# Nanobody mutations against aspartate decarboxylase

The target is aspartate decarboxylase from Fluviicola: MINLLKSKIQELVVSESSLDYPGSISLPIELIRMANLTEFEQVFVNNKTSGARISTYVVLSKQNGFVSLNGAASHHFKKGDIIHVLSYRMVDEAEAPRFRPTLVRANDKNEVIEAIPYFI

The starting nanobody, numbered sequentially rather than by an antibody scheme: QVKLQQSGGGLVQPGGSLRLSCAASESISSFRTMGWYRQAPGNQRELVATIFNDGFTYYADSVKGRFTISRDNAKNTVYLQMNNLEPGDTAVYYCNLFGYIDDLVQVSYWGQGTQVTVSS

Computed backbone of the complex, before any changes:
């Protein structure tokens, strides 16, 4: 078994960063569904603006286009930062050559504009 | 290999309606998503509407309330009903089927494209 990139959401814009909110990263349902993620799934969040990288988990945002970093995660992110969200999966080494991640690209309003079917 | 045949485009006046069809050569019921993208000259391809095999739907904000995605699994066809068309809806529209084989391998099929032109 090896750990492979399962999903990547590219170019999200942080809508809010708040220490006082529960959860870790809030994502709208359409991003979760299109990126093949599940609520509470472990993700890495790469801050393209600052270079920071954290591990956290997904919670559902109830507001379209609204992406927030909450709790302790908020120390590494500010409103307007550009981020990537990555999820990994254990895959049998024999199946690894057949495996392809789901790649989702968003616009500056965090709307899904493309789900790219291949990587590499 | 699934082949997708699109129909239903053309020239329409502002405020008019069109219905796009996308007929698959094989069953569509096993695909995770069926969707419509559009691309205007000089722009990136953008997602317009998606329907999941469990019935969840997503619409871009620019078309919400005006466009309706639907499917007929018995006819292996996905539809886009476009009402109250605006000049900004002018583009080539592409249908897409997306899914996984064995929960591992992505498969994605695209229709040939159909031109929609909205002008007076």
């Amino acid at each position: 078994m090896i750990n492979l990139l399962k999903s990547k959401i590219q170019e999200l814009v942080v809508s809010e960063s708040s220490l006082d909110y529960p959860g870790s990263i809030s994502l709208p349902i359409e991003l979760i569904r299109m990126a093949n993620l599940t609520e509470f799934e472990q993700v890495f969040v790469n801050n393209k603006t600052s270079g920071a990288r954290i591990s956290t988990y997904v919670v559902l945002s109830k507001q379209n286009g609204f992406v927030s970093l909450n709790g302790a995660a908020s120390h590494h992110f500010k409103k307007g930062d550009i981020i990537h969200v990555l999820s990994y999966r254990m895959v049998d080494e024999a199946e690894a050559p057949r495996f392809r991640p789901t790649l989702v690209r968003a616009n500056d309003k965090n709307e899904v504009i493309e789900a790219i079917p291949y990587f590499i | 290999q699934v082949k997708l045949q699109q129909s239903g485009g053309g020239l329409v006046q502002p405020g008019g309606s069109l219905r796009l069809s996308c007929a698959a050569s094989e069953s569509i019921s096993s695909f995770r998503t069926m969707g419509w993208y559009r691309q205007a000259p000089g722009n990136q391809r953008e997602l317009v509407a998606t329907i999941f095999n469990d019935g969840f739907t997503y619409y871009a904000d620019s078309v919400k309330g005006r466009f309706t995605i639907s499917r007929d699994n018995a006819k292996n066809t996905v539809y886009l009903q476009m009402n109250n068309l605006e000049p900004g809806d002018t583009a080539v529209y592409y249908c897409n089927l997306f899914g996984y084989i064995d929960d591992l391998v992505q498969v994605s099929y695209w229709g040939q494209g159909t031109q929609v032109t909205v002008s007076s």

All structures and effects here come from comparing predictions, and none is measured.

## Round 1: Arg32 to Val, Asp103 to Val

What happens when valine replaces charged residues in both CDR1 and CDR3?

Computed binding goes down, and the nanobody has no reliable placement. In the parent sequence, the best design so far, Arg32 hydrogen-bonds to the backbone of target Arg33 and rests against Asn36, while Asp103 forms a salt bridge with target Arg89. Valine's side chain can make neither polar link, so either loss could be responsible.

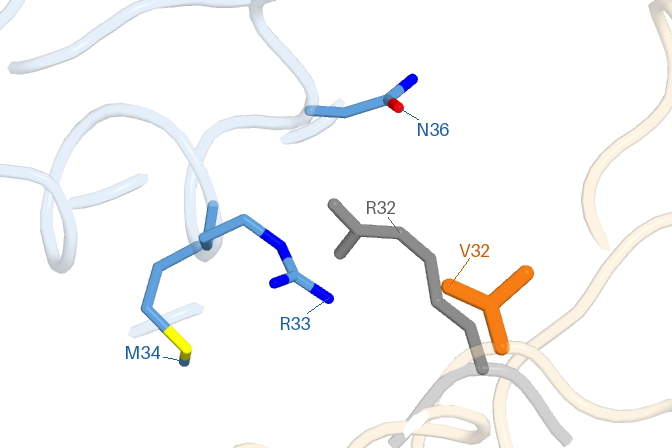
Arg32 to Val near target Arg33, Met34 and Asn36, with the old side chain gray, the new one orange and target residues blue. Dashes in these pictures mark polar contacts in a single prediction; the text goes by what most predictions agree on, which may be fewer bonds.

## Round 2: Asp54 to Asn

Can an amide stand in for this CDR2 acid?

Computed binding goes down sharply. Asp54 forms a salt bridge with Arg33 on a target helix, and the variant has no dependable pose. Asparagine is similar in size but neutral, which suggests that the charge matters.

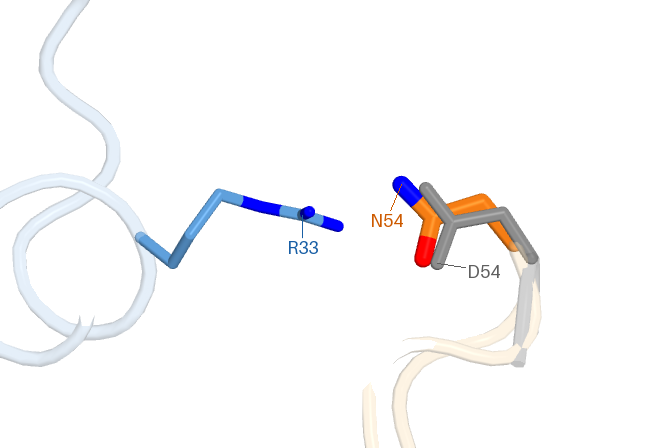
Asp54 to Asn beside target Arg33, overlaid on the parent's pose.

## Round 3: Phe56 to Asp, Ser108 to Lys

How does the nanobody respond to new charges in CDR2 and CDR3?

Computed binding goes far down, leaving the pose uncertain. Phe56 lies against target Ile29 and Arg33, while Ser108 only grazes target Pro117. Losing the ring's nonpolar surface is a plausible cause, but the lysine may contribute.

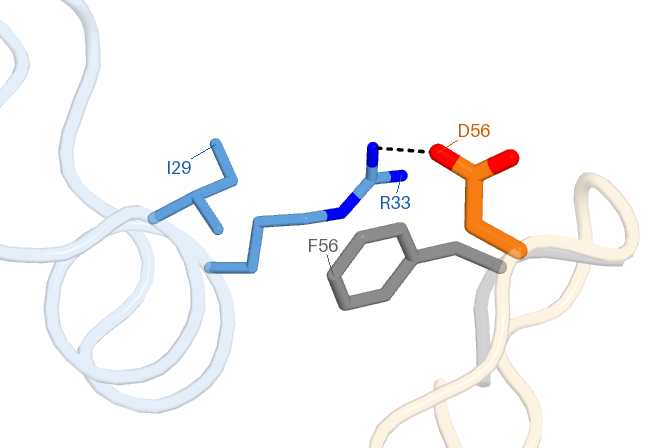
Phe56 to Asp beside target Ile29 and Arg33.

## Round 4: Phe56 to Thr

What does a small, neutral residue do at position 56?

Computed binding goes down, again without a trustworthy pose. This mutation stands alone, so the phenylalanine itself matters. Threonine probably cannot cover target Ile29 and Arg33 as the broad ring does.

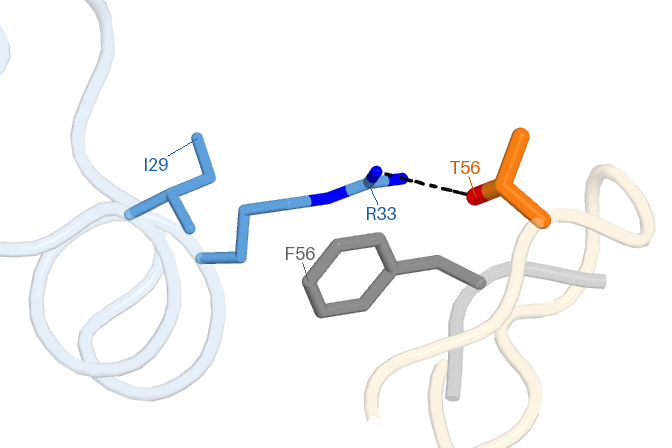
Phe56 to Thr beside target Ile29 and Arg33.

## Round 5: Gln106 to Glu

What follows when a CDR3 amide becomes an acid?

Computed binding goes down, and no clear pose emerges. Gln106 hydrogen-bonds to target Thr102 and the backbone of target Arg100 and Pro101. Glutamate keeps the shape but cannot donate side-chain hydrogen bonds, which may break that network.

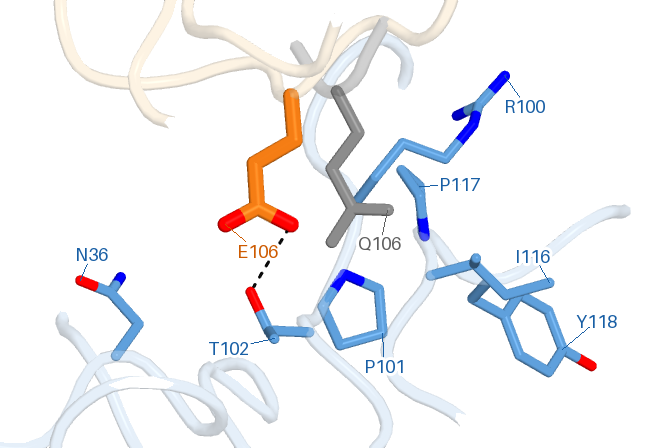
Gln106 to Glu among target residues including Arg100, Pro101, Thr102 and Pro117.

## Round 6: Asp54 to Glu

Does a longer acid serve at position 54?

Computed binding goes down, though less than with asparagine, and the placement is unreliable. Glutamate keeps the charge but adds a carbon, so the salt bridge to target Arg33 seems to depend on reach as well.

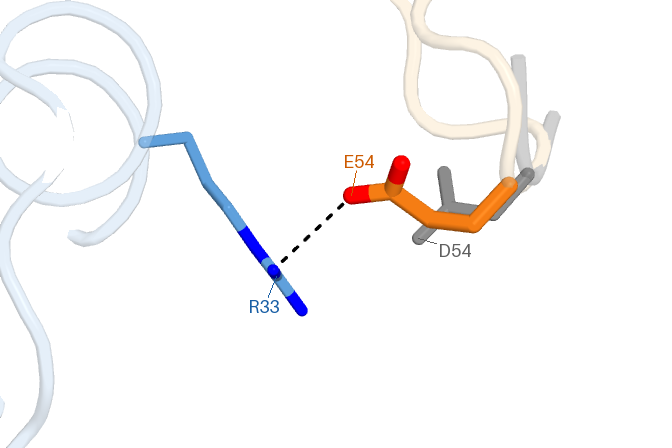
Asp54 to Glu beside target Arg33.

## Round 7: Tyr58 to Ser, Leu104 to Ile

What comes of shrinking a CDR2 residue while reshaping one in CDR3?

Computed binding goes up, and both mutations join the parent sequence. Ser58 still touches target Glu30. Ile104 keeps leucine's contacts with target Glu95 and Phe99 but trades Val91 for Arg98, perhaps fitting that helix better. Binder Phe98 also gains contact with target Thr102 and Ile116. This round cannot divide the credit.

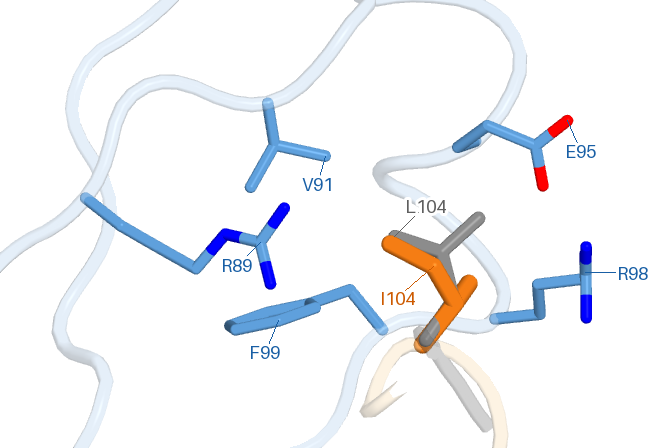
Leu104 to Ile among target Val91, Glu95, Arg98 and Phe99.

## Round 8: Arg32 to Gly, Phe98 to Tyr

How does removing a CDR1 side chain combine with adding a CDR3 hydroxyl?

Computed binding goes down. Gly32 loses the arginine's contact with target Asn36. Tyr98 keeps the ring's packing against target Thr102, Ile116 and Pro117 and adds a hydrogen bond to Thr102. The missing arginine may outweigh that gain, though neither mutation is isolated.

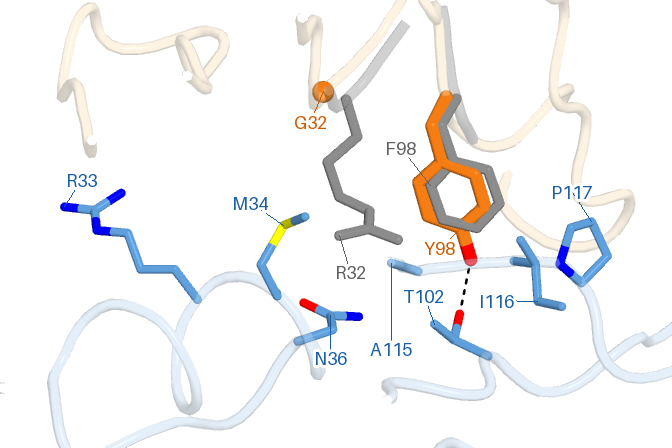
Phe98 to Tyr and Arg32 to Gly, with target Asn36, Thr102, Ile116 and Pro117.

## Round 9: Phe98 to His

What does a smaller, more polar ring do here?

Computed binding holds about level, and the parent sequence stays. His98 only brushes target Thr102 and Pro117, while framework Leu47 gains a backbone hydrogen bond with target Ile113. Extensive ring packing at binder position 98 appears dispensable.

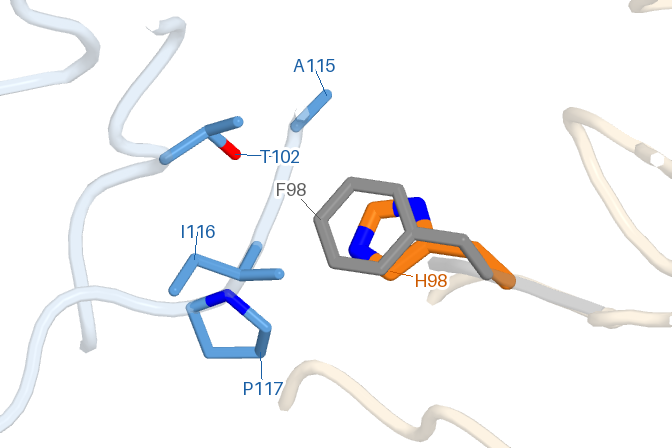
Phe98 to His beside target Thr102, Ala115, Ile116 and Pro117.

## Round 10: Ser58 to Tyr, Val105 to Thr

What results from restoring Tyr58 alongside a new CDR3 hydroxyl?

Computed binding is essentially unchanged, so neither mutation is kept. Tyr58 reaches target Val112 and hydrogen-bonds to its backbone, and Thr105 hydrogen-bonds to target Arg98. Binder Phe98, however, loses contact with target Thr102 and Ile116. Gains and losses may cancel.

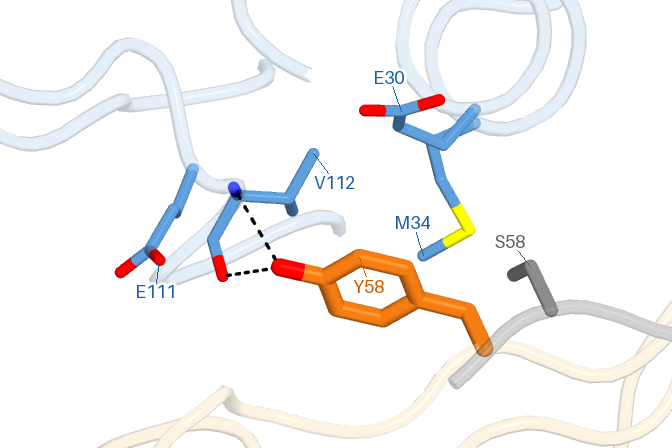
Ser58 to Tyr near target Glu30 and Val112.

## Round 11: Ser58 to Asn, Ser108 to Arg

How do larger polar residues fare in place of two serines?

Computed binding goes down. Asn58 still touches target Glu30, and Arg108 adds a hydrogen bond to the backbone of target Ala115. Binder Phe98 loses its packing on the target, so the arginine may crowd that area, although the asparagine could share the blame.

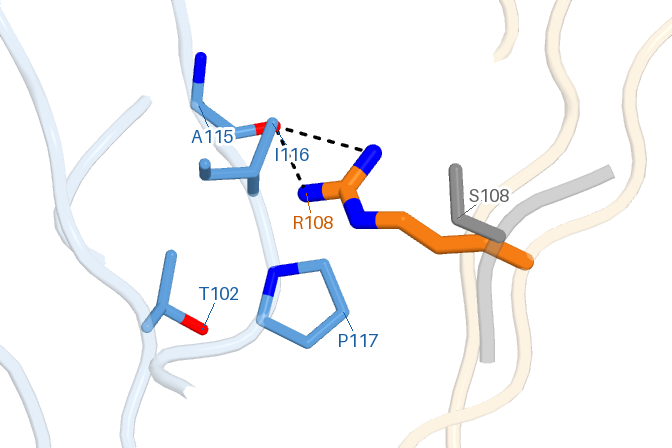
Ser108 to Arg beside target Ala115, Ile116 and Pro117.

## Round 12: Asp54 to Tyr, Phe56 to Leu

What if CDR2 gains a ring at one position and loses one at another?

Computed binding goes down steeply, with no convincing pose. Tyrosine cannot form the salt bridge to target Arg33, and leucine offers Ile29 and Arg33 no flat face. The result agrees with the single mutations at both positions.

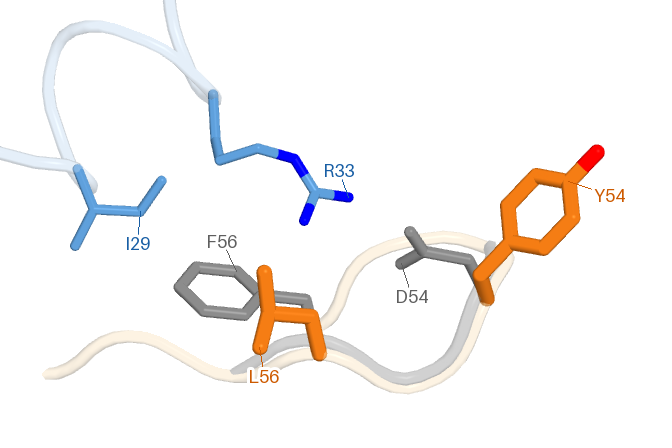
Phe56 to Leu and Asp54 to Tyr near target Ile29 and Arg33, overlaid on the parent's pose.

## Round 13: Phe98 to Val, Ile104 to Lys

How does CDR3 respond to a smaller hydrophobic residue and a positive charge?

Computed binding goes down a long way, and the placement is unresolved. Lysine would put a charge where Ile104 nestles against target Glu95, Arg98 and Phe99, possibly repelling the arginine. Valine may also be too short to reach target Pro117.

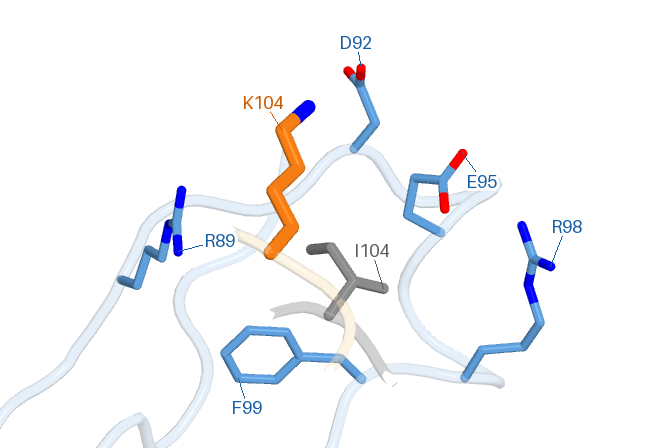
Ile104 to Lys among target Arg89, Glu95, Arg98 and Phe99.

## Round 14: Asp103 to Tyr, Ile104 to Thr

What happens when two CDR3 neighbors both take hydroxyl-bearing side chains?

Computed binding goes down. Tyr103 keeps the hydrogen bond that Asp103 now makes to target Asn36 and leans on Arg89, but has no charge to attract it. Thr104 touches only target Arg98, losing Glu95 and Phe99. Either the lost charge or the thinner packing could explain this.

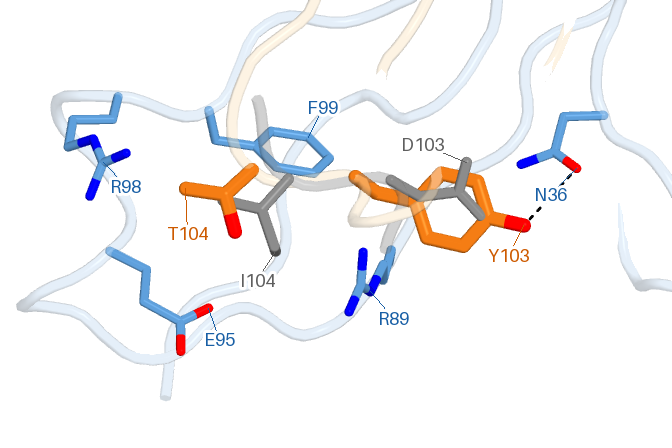
Ile104 to Thr and Asp103 to Tyr, with target Asn36, Arg89, Glu95, Arg98 and Phe99.

## Round 15: Phe56 to Glu, Asp103 to Trp

Can an acid in CDR2 pair with a large ring in CDR3?

Computed binding goes down heavily, and no pose is credible. Glutamate removes the ring against target Ile29 and Arg33, while tryptophan replaces a small polar partner of target Asn36. Both changes plausibly hurt.

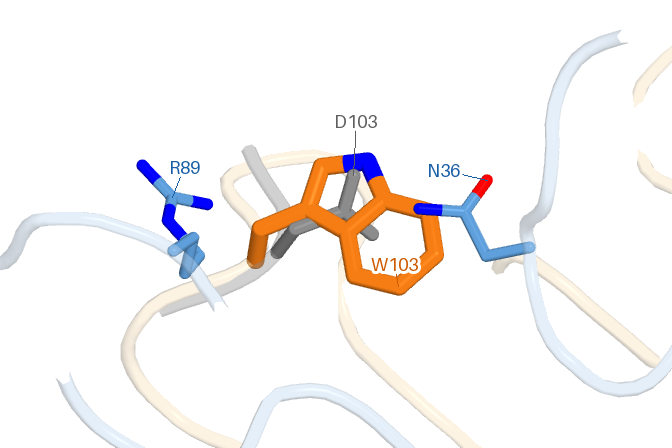
Asp103 to Trp beside target Asn36 and Arg89.

## Round 16: Asp102 to Arg

What does reversing this CDR3 charge do?

Computed binding goes down. Asp102 has no persistent contact in the current parent sequence, but Arg102 sits close to target Arg98, and binder Ile104 loses contact with that residue. Repulsion between the arginines is the likely cause.

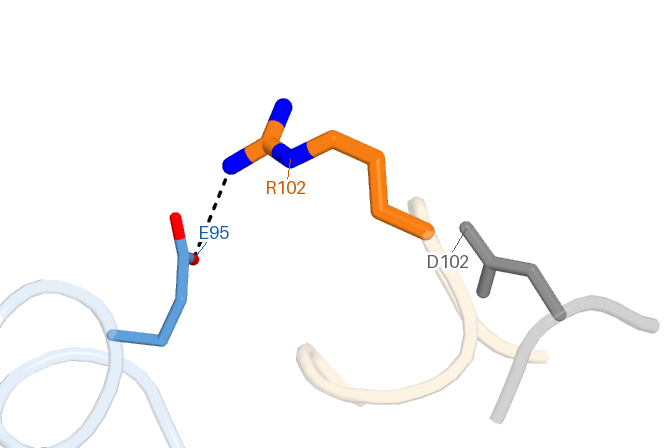
Asp102 to Arg near target Glu95, with the parent overlaid on the variant's pose.

## Round 17: Val105 to Thr

How does this CDR3 mutation fare by itself?

Computed binding goes up, and Thr105 enters the parent sequence. Threonine keeps valine's branched shape but turns simple packing on target Arg98 into a hydrogen bond. Framework Tyr37 and Leu47 also gain hydrogen bonds to the backbone of target Ala115 and Ile113. Since Thr105 brings no gain alongside Tyr58 in round 10, serine appears preferable at 58.

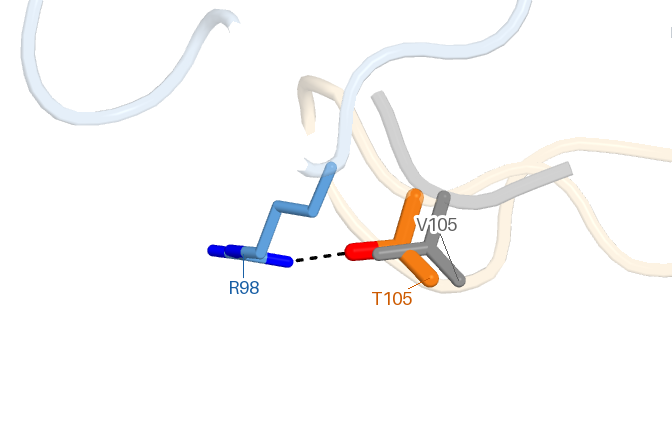
Val105 to Thr beside target Arg98.

## Round 18: Phe98 to Leu, Ile101 to Pro

What comes of placing leucine and proline in CDR3?

Computed binding goes up, and both mutations are carried forward. Leu98 keeps contact with target Ala115 and Pro117 but lets go of Thr102 and Ile116. Binder position 101 makes no lasting contact before or after. The contacts do not explain the gain; proline may stiffen the loop, but its effect is not isolated.

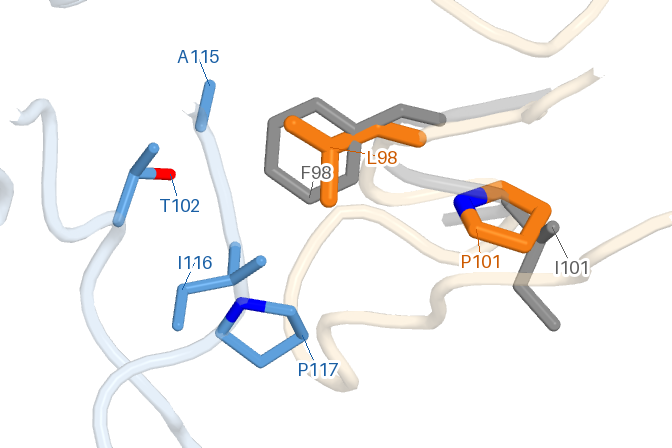
Phe98 to Leu and Ile101 to Pro, with target Thr102, Ala115, Ile116 and Pro117.

## Round 19: Thr50 to Asp, Tyr100 to Ser

What follows from a new acid in CDR2 and a smaller residue in CDR3?

Computed binding goes far down, and the pose becomes doubtful. Thr50 rests against target Met34, a nonpolar neighbor poorly suited to aspartate. Binder Tyr100 lies on target Phe99 and hydrogen-bonds to the backbone of target Arg100, which serine is probably too short to do. Either mutation could account for the fall.

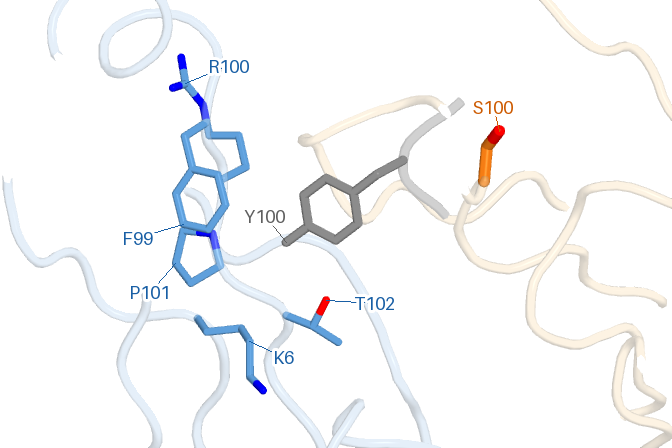
Tyr100 to Ser beside target Phe99, Arg100, Pro101 and Thr102.

## What this target wants from a binder

The best design comes from round 18 and carries Ser58, Leu98, Pro101, Ile104 and Thr105. Its computed binding is far above the starting nanobody's, and its interface is confidently predicted.

Its sequence: QVKLQQSGGGLVQPGGSLRLSCAASESISSFRTMGWYRQAPGNQRELVATIFNDGFTSYADSVKGRFTISRDNAKNTVYLQMNNLEPGDTAVYYCNLLGYPDDITQVSYWGQGTQVTVSS

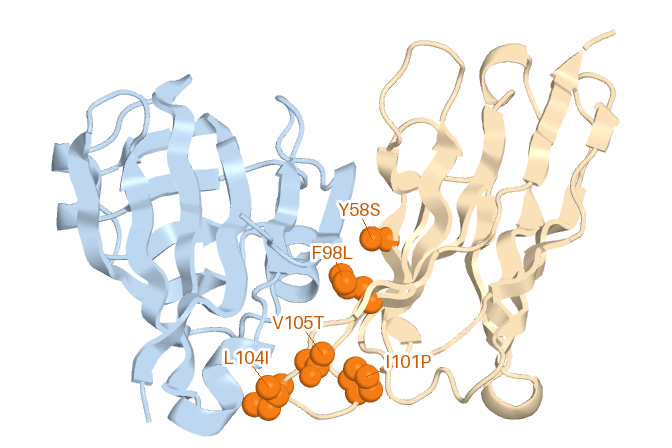
The final complex, with the target pale blue, the nanobody pale orange and the side chains that differ from the start as orange spheres.

At the target helix bearing Ile29, Arg33 and Met34, the predictions favor a short acid at binder position 54 and an aromatic ring at 56, both supported by single mutations. Paired mutations suggest keeping Arg32, Thr50 and a small serine at 58.

In CDR3, they favor Asp102 and Asp103, which in the best design form salt bridges with target Arg98 and Arg89. Thr105 offers Arg98 a hydroxyl, and Gln106 offers target Thr102 a neutral amide. Nonpolar surface from Tyr100 and Ile104 appears to suit target Phe99. Position 98 needs no ring: leucine serves against target Ala115 and Pro117, at least alongside Pro101.

The predictions argue against altering Asp54 or Phe56, making position 106 acidic, or bringing positive charge near target Arg98. Extra hydrogen bonds alone are a poor guide, since several variants gain them while computed binding stays level or goes down.